Antibody Fv design against a DUF6898 domain-containing protein

Target, from Alphaproteobacteria: MNYAPDTGRGAGQPVRLGEVLFEFSAVGNSVKVCAVDTDTLVEATIFGPVSAGEPALRHAALQKLRYVLRKKQAEADTNKRLYA

Starting Fv: VH: QVQLTESGPGLVAPSQSLSITCTVSGFPLRVAIVHWVRQPPGKGLEWLVVIRPDDNTSYNSALKSRLSISKDNSKSQVFLKMNSLQTDDTAMYYCARAKTLKYWGQGTTLTVSS VL: DIELTQSPATLSVTPGDSVSLSCRASQSVSDSLHWYQQKSHESPRLLIKYANELLSGIPSRFSGSGSGTDFTLSINSVETEDFGMYFCQQNKDYPYTFGGGTKLEIK

Modelled complex:
């Protein structure tokens, strides 16, 4: 298992993450990568070719995790305005 | 609902060992970062130790020789052990979760006295 | 270890006053500086993470600023529920460390 500290922040930038847990597993001729934000416990999964290499696969999983977190935050902000 | 609850012996004699338990609920312990923090009566907060999902740990350097942390994911429990207790180990002991220590238990009091 | 020095140790104010609490780090922590409130007989409550990010549910009268070694928590128009202890904490490097705290009390 590997951790990647979150360094992204600022206007229009990716959401801030805690430490991210990555798990790599073989699925046929592909690699499944599951990324979990240890602060929110939200997870994202991607599949990619073995040939892409671990750094590229980690980056893709991390980007999907940021996307999922942005979507959840946008949904929460909308609900807050509707019921505030 | 995220919850952490500390439990421990309350009163121990000097030179004995402390063992306290943090029981968590509302999240899977397996993927969480958990810390122990203490606060002596009327004083500030002192970070003690962290355990991460891969069981990697980091300790307060001043206390490292006397502390150990472990966990049982299936029981949702984190354990703190401290050896060679002295009266100045008297404090409220908290467990907390997340890199930014967002979630805290209510704490458990340890008194070290003859 | 990164030492955090908070000042003043005690700040006596009347509700409605605006105040600033200082936290200075012995070496740069970039923006990895967080502020907690602790009222009597309660667990600490995270107010601000990463120097200036206000947590959901914390009143907008609280704000944070700074980076590197000098950080400030500001409370615009103190309310009676704001009295208590305030701690800064860094998570830039292990071991994590807390400041000694500032007591905000009624004059």
């Amino acid at each position: 298992m590997n951790y990647a500290p979150d360094t992204g922040r600022g206007a229009g930038q990716p959401v801030r993450l805690g430490e991210v847990l990555f798990e790599f597993s073989a699925v046929g001729n592909s690699v499944k990568v599951c990324a979990v934000d240890t602060d929110t416990l939200v997870e994202a999964t991607i599949f990619g070719p073995v040939s892409a290499g671990e750094p590229a696969l980690r980056h893709a999983a991390l980007q999907k995790l940021r996307y999922v977190l942005r979507k959840k935050q946008a949904e929460a902000d909308t609900n807050k305005r509707l019921y505030a | 609902q995220v919850q952490l609850t500390e439990s421990g012996p309350g009163l121990v004699a000097p030179s004995q060992s402390l063992s306290i338990t943090c029981t968590v609920s509302g999240f899977p312990l397996r993927v969480a970062i958990v810390h122990w923090v203490r606060q002596p009566p009327g004083k500030g907060l002192e970070w003690l130790v962290v355990i991460r999902p891969d069981d990697n740990t980091s300790y307060n350097s001043a206390l490292k020789s006397r502390l150990s942390i472990s966990k049982d994911n299936s029981k949702s429990q984190v354990f703190l052990k401290m050896n060679s207790l002295q009266t100045d180990d008297t404090a409220m002991y908290y467990c907390a979760r997340a890199k930014t220590l967002k979630y805290w238990g209510q704490g458990t009091t340890l008194t070290v006295s003859s | 270890d990164i030492e955090l020095t908070q000042s003043p140790a005690t700040l006596s104010v009347t509700p409605g006053d605006s105040v600033s609490l200082s936290c200075r780090a012995s070496q740069s922590v970039s923006d990895s500086l967080h502020w907690y409130q602790q009222k009597s007989h309660e667990s600490p409550r995270l107010l601000i993470k990463y120097a200036n990010e206000l947590l959901s549910g914390i009143p907008s009268r609280f704000s944070g600023s700074g980076s590197g070694t000098d950080f400030t928590l500001s409370i615009n128009s103190v309310e009676t529920e704001d009295f208590g202890m305030y701690f800064c904490q860094q998570n830039k490097d292990y071991p994590y460390t807390f400041g000694g705290g500032t007591k905000l009390e009624i004059k």

The site comprised target strand residues L21, E23, V36 and L41 and loop residues R16, L17, G18, E19, T38 and D39. HC and LC mark the antibody's heavy and light chains, each numbered sequentially. All structures and binding effects here were computed, and none was measured. The starting design, the initial running best, could not be placed reliably on the target.

Round 1. The swaps were HC I33L, R52Y and R97H with LC Y50K, at positions with no assignable contacts. Together they made predicted binding weaker. The variant also lacked a dependable pose, leaving the cause unknown.

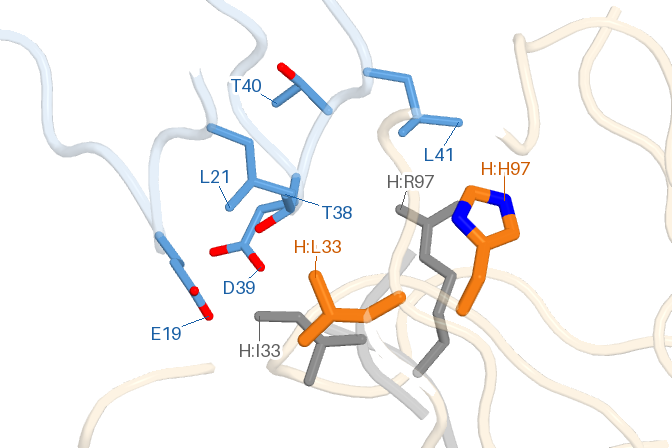
HC R97H and I33L near target E19, T38, D39 and L41, with old side chains gray, new ones orange and target residues blue. Dashes in these pictures mark polar contacts in a single prediction; the description keeps to bonds found in a majority of the models.

Round 2. HC P53N in CDR-H2 was paired with LC Y94R in CDR-L3, neither old residue having known partners. Under these swaps, the modelled interface became weaker. No pose emerged to explain why.

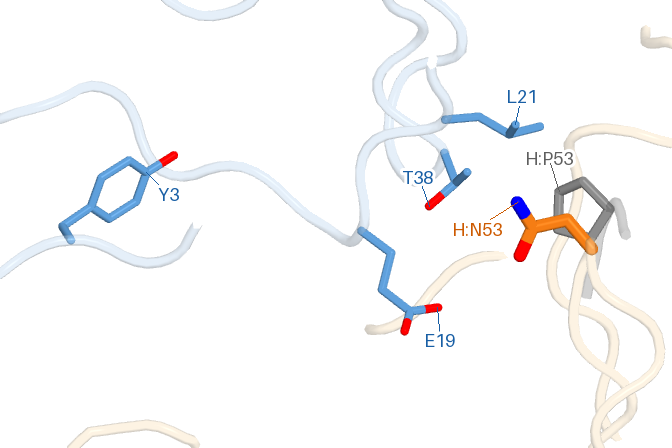
HC P53N with target Y3, E19, L21 and T38.

Round 3. HC V31I and P53I put isoleucine at two positions whose contacts were undefined. Per the model, the pair probably left recognition of the target about the same. HC I31 now lay against target L21 and L41, and HC I53 against target L21 and T38. These were plausible nonpolar matches, but the starting design remained the running best.

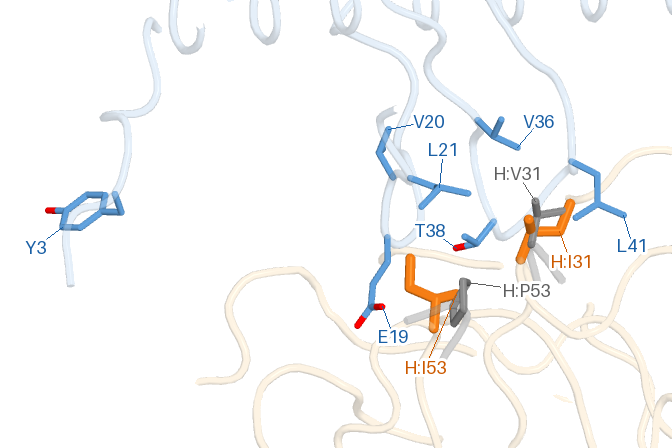
HC V31I and P53I with target L21, V36, T38 and L41.

Round 4. HC D54N and LC D31Y removed two acidic side chains with no established partners. Afterwards, the predicted affinity was lower. Without a reliable pose, the loss could not be traced.

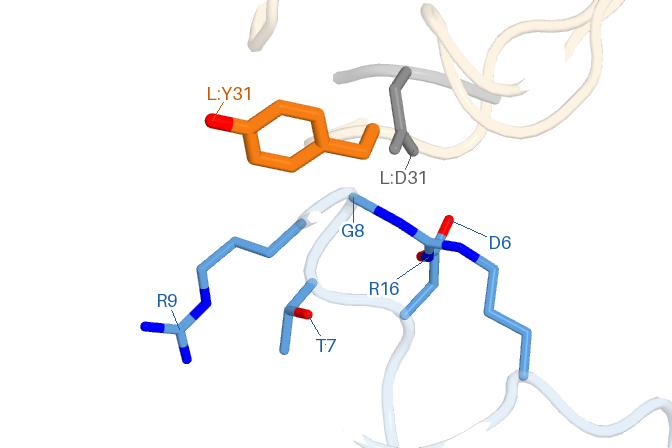
LC D31Y with target D6, R9 and R16.

Round 5. HC I33N and R97K replaced a branched hydrocarbon with an amide and one positive side chain with another, again without known contacts. They made computed binding weaker. The placement stayed uncertain and offered no explanation.

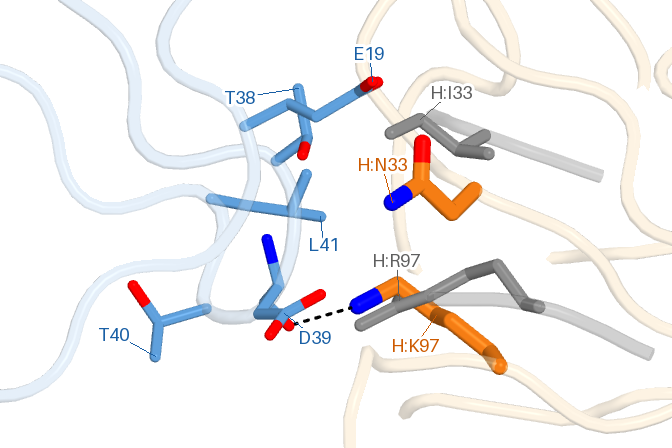
HC R97K and I33N with target E19, T38, D39 and L41.

Round 6. HC V31I was combined with LC Y94H, both old residues still unplaced. Under this pair, the predicted interface became stronger, giving a new running best. HC I31 again met target L21 and L41, while LC H94 held no lasting contact. The longer side chain plausibly suited the two leucines, but round 3 had shown the same contacts without a gain, so it could not take sole credit.

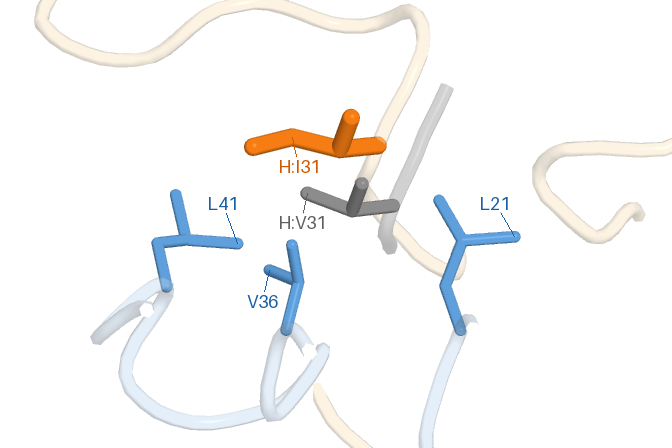
HC V31I with target L21, V36 and L41.

Round 7. The swaps were HC P53W and K99S. HC P53 had rested on target L21, while HC K99 lay against target G18 and hydrogen-bonded through its backbone to target D39. Per the model, the pair probably enhanced recognition, and both were carried forward. HC W53 spread across target E19, V20, L21 and T38. HC S99 kept the backbone bond and added another to target D39. Broader coverage, a hydroxyl suited to the aspartate, or both may have helped.

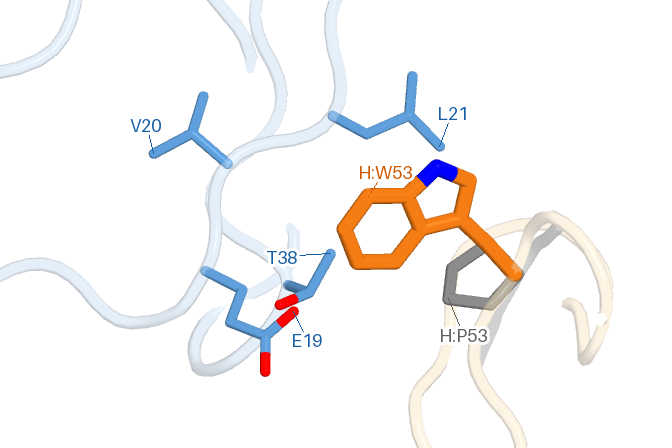
HC P53W with target E19, V20, L21 and T38.

Round 8. HC R30F and A98P came with LC S56G. HC R30 had grazed target L21, HC A98 had sat against target D39, and LC S56 had no regular partner. After these swaps, the predicted affinity was much lower, and no credible pose remained. Proline may have distorted the CDR-H3 backbone beside target D39, though its effect was not isolated.

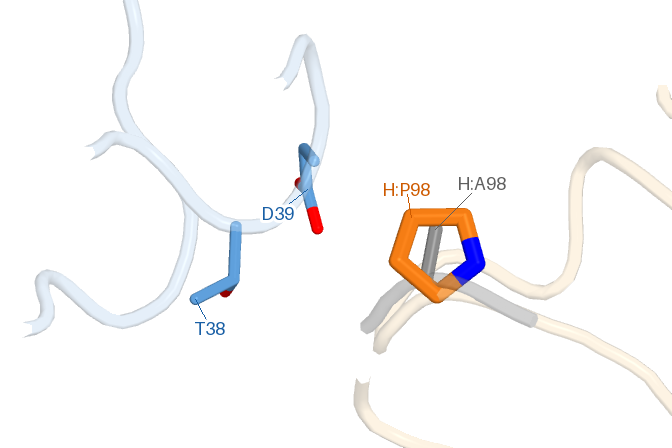
HC A98P with target T38 and D39, overlaid on the earlier design's pose.

Round 9. HC S58N and T100N accompanied LC Y50W. HC S58 had made no consistent contact, HC T100 had brushed target D39, and LC Y50 had leaned on target R16. The swaps made predicted binding stronger, and all entered the running best. Each position kept the same contacts, which left the gain unexplained, although a larger aromatic face might suit the arginine's flat, charged end.

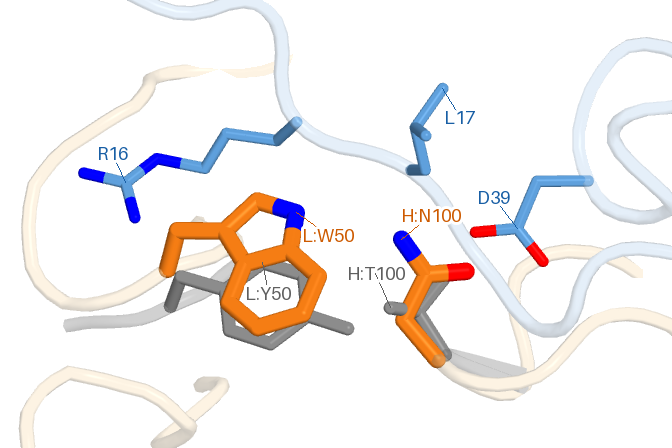
LC Y50W and HC T100N with target R16, L17 and D39.

Round 10. The swaps were HC R52V, W53R and R97G. HC R52 had formed a salt bridge with target E19, and HC W53 had covered target E19 through L21 plus T38. HC R97 had hydrogen-bonded to the target D39 backbone and lain against target L41. Under these swaps, the modelled interface became far weaker, with no trustworthy pose. Valine and glycine could not reproduce the arginines' polar bonds, which probably contributed.

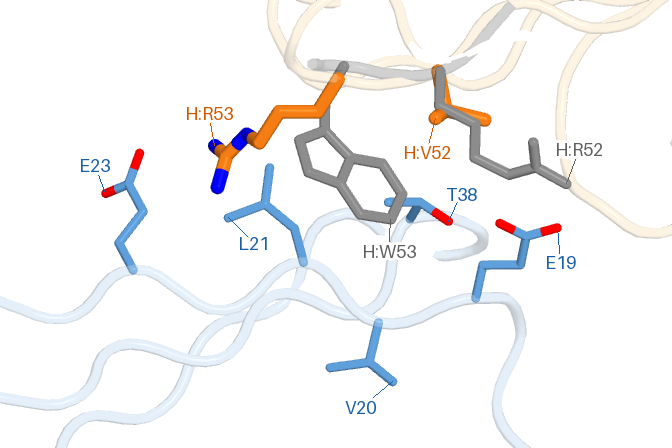
HC W53R and R52V with target E19, L21, E23 and T38, overlaid on the earlier design's pose.

Round 11. HC D54Y and LC S32Y placed tyrosines where neither old residue had steadily touched the target. Per the model, they probably impaired recognition. HC Y54 gained a hydrogen bond to target E23, while LC Y32 found no stable partner. The contacts did not explain the decline, and the pair was set aside.

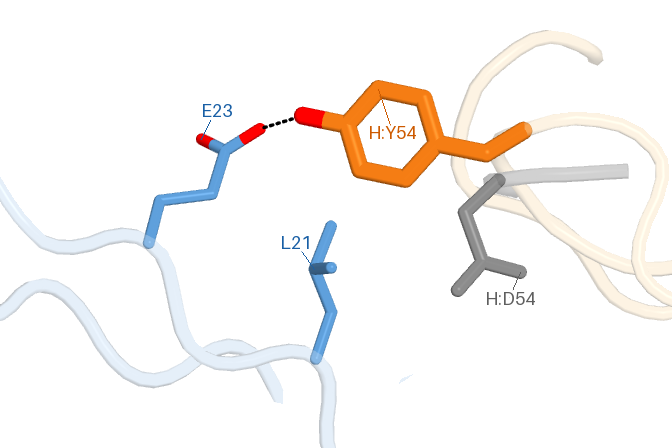
HC D54Y with target L21 and E23.

Round 12. HC I31E and S99N were tried with LC D31A. HC I31 had contacted target L21 and L41, HC S99 had hydrogen-bonded to target D39, and LC D31 had formed a salt bridge with target R16. Afterwards, the expected affinity was far lower and the pose was unresolved. Putting a charge against two leucines and deleting a salt bridge were both plausible causes.

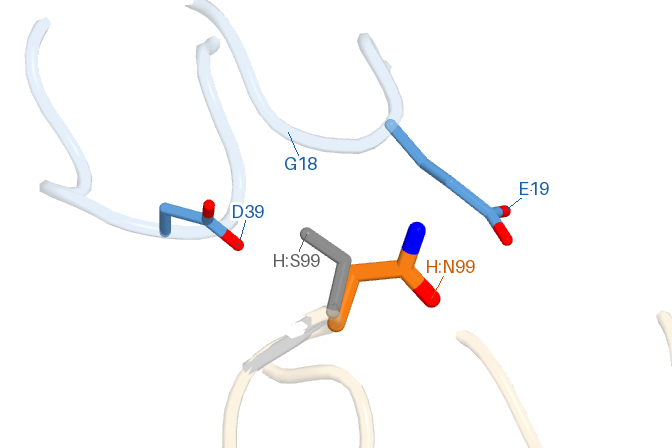
HC S99N with target G18, E19 and D39, overlaid on the earlier design's pose.

Round 13. HC W53P and LC W50Y restored two starting residues. HC W53 had spanned target E19, V20, L21 and T38, and LC W50 had rested on target R16. The reversions made predicted binding weaker. HC P53 reached only target L21, while LC Y50 still met target R16. Reduced coverage may have mattered in this setting, but the two effects were not separated.

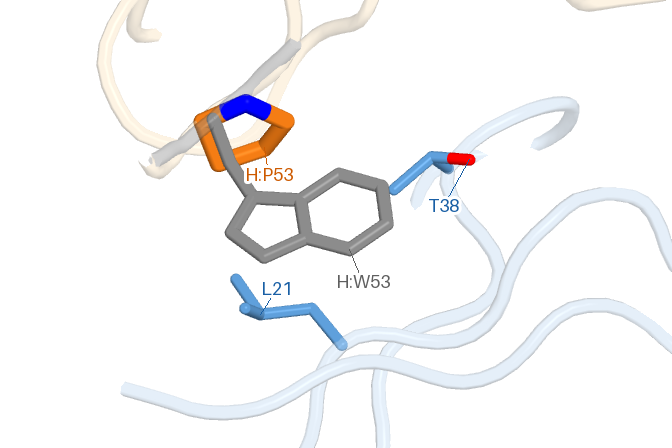
HC W53P with target L21 and T38, the old binder overlaid on the new pose.

Round 14. HC R97Y was paired with LC H94R. HC R97 had engaged target L41 and the target D39 backbone, whereas LC H94 only skimmed target E19. Under these swaps, the computed interface became much weaker, and placement was unreliable. A rigid ring probably could not copy arginine's flexible reach, though LC H94R had a possible share, since arginine there had also accompanied the decline in round 2.

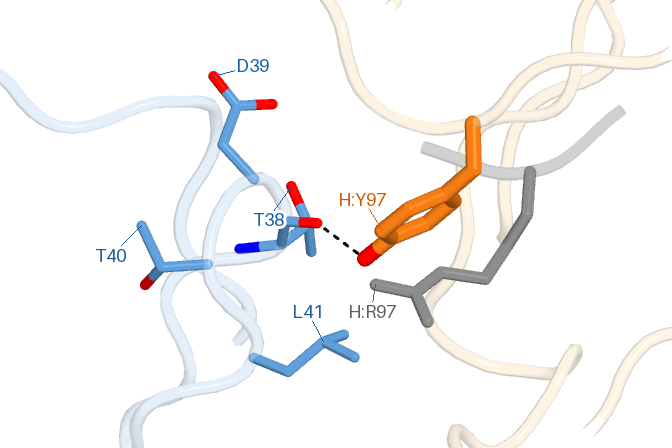
HC R97Y with target T38, D39, T40 and L41.

Round 15. HC W53P, D54Y and K102E were combined with LC S32Y. Of the old residues, only HC W53 had persistent contacts, with target E19, V20, L21 and T38. Per the model, the set probably enhanced recognition, and it became the running best.

The pose shifted. HC P53 and Y54 both lay on target L21, and HC Y54 hydrogen-bonded to target E23. HC R30 gained a salt bridge to target E23, while LC E53 lost one to target R16. LC Y32 just reached target R16, and HC E102 had no steady partner. Both tyrosines had fared worse alongside HC W53 in round 11, so proline may have made room for HC Y54 to settle, although HC K102E could also have contributed.

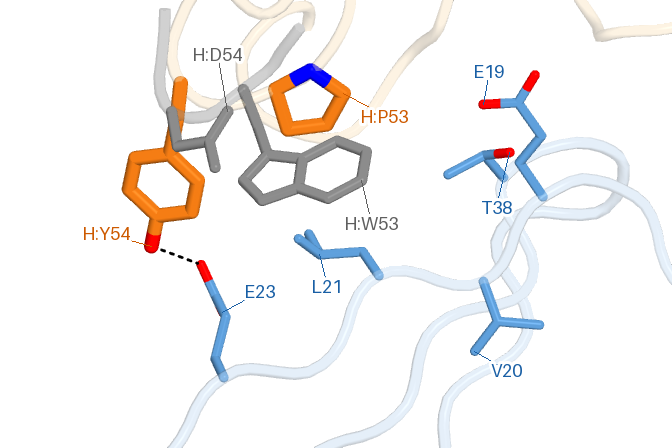
HC W53P and D54Y with target E19, L21, E23 and T38.

Round 16. The swaps were HC I33E and R97N with LC Y32F. HC I33 had pressed against target E19 and T38, HC R97 had held target D39 and L41, and LC Y32 had lightly touched target R16. After these swaps, the predicted affinity was much lower, with no dependable pose. Glutamate may have repelled target E19, and asparagine was probably too short to replace arginine.

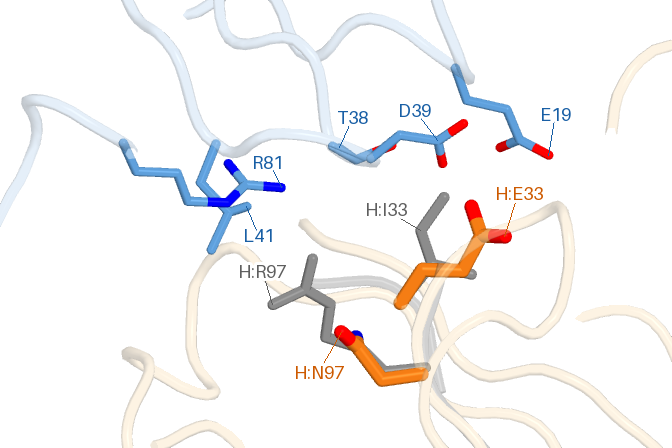
HC R97N and I33E with target E19, T38, D39 and L41, overlaid on the earlier design's pose.

Round 17. HC R97V came with LC W50F and S56P. HC R97 had contacted target L41 and the target D39 backbone, LC W50 had lain on target R16, and LC S56 had no lasting contact. The swaps made predicted binding far weaker and left the pose uncertain. Valine's side chain cannot donate a hydrogen bond, a likely factor, though the LC swaps could not be excluded.

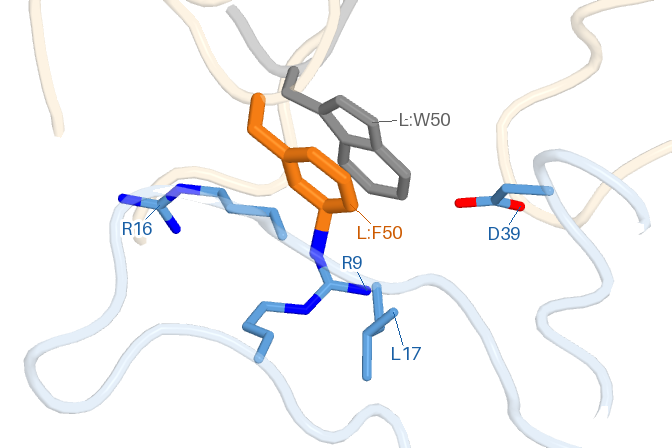
LC W50F with target R9, R16, L17 and D39.

The best design overall came from round 15: VH: QVQLTESGPGLVAPSQSLSITCTVSGFPLRIAIVHWVRQPPGKGLEWLVVIRPYDNTNYNSALKSRLSISKDNSKSQVFLKMNSLQTDDTAMYYCARASNLEYWGQGTTLTVSS VL: DIELTQSPATLSVTPGDSVSLSCRASQSVSDYLHWYQQKSHESPRLLIKWANELLSGIPSRFSGSGSGTDFTLSINSVETEDFGMYFCQQNKDHPYTFGGGTKLEIK

It carried HC V31I, D54Y, S58N, K99S, T100N and K102E with LC S32Y, Y50W and Y94H. Its predicted binding was far better than the start's, with moderate confidence in the modelled interface.

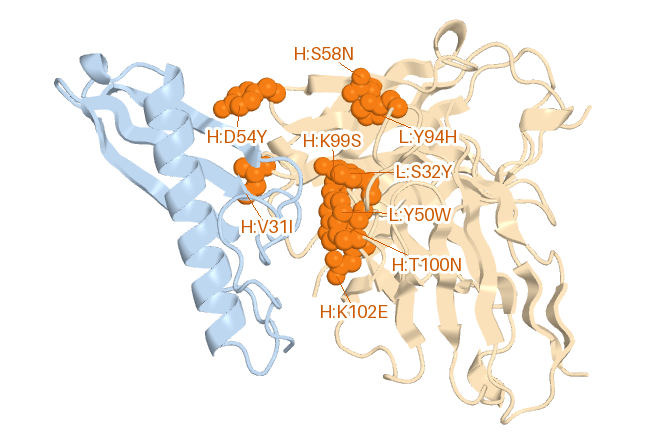
The final complex, with the target pale blue, the binder pale orange and side chains differing from the start as orange spheres.

For this target, the predictions favored nonpolar cover for the leucines, surrounded by matched polar partners. HC F27 and I31 covered target L41, and HC I31, P53 and Y54 covered target L21. Acidic target E19 and E23 paired with HC R52 and R30, supported by nonpolar HC I33 at the former and the HC Y54 hydroxyl at the latter. Target D39 was held by long HC R97, small HC A98 and hydrogen-bonding HC S99. Target R16 took an acid at LC D31 and a broad ring at LC W50.

The predictions argued most consistently against replacing HC R97, since every variant that did so fared worse. They also disfavored designs with acids at HC 31 or 33, proline at HC 98, loss of HC R52 or LC D31, or bulky rings at both HC 53 and 54. Because swaps always came in groups, each of these preferences remained an inference.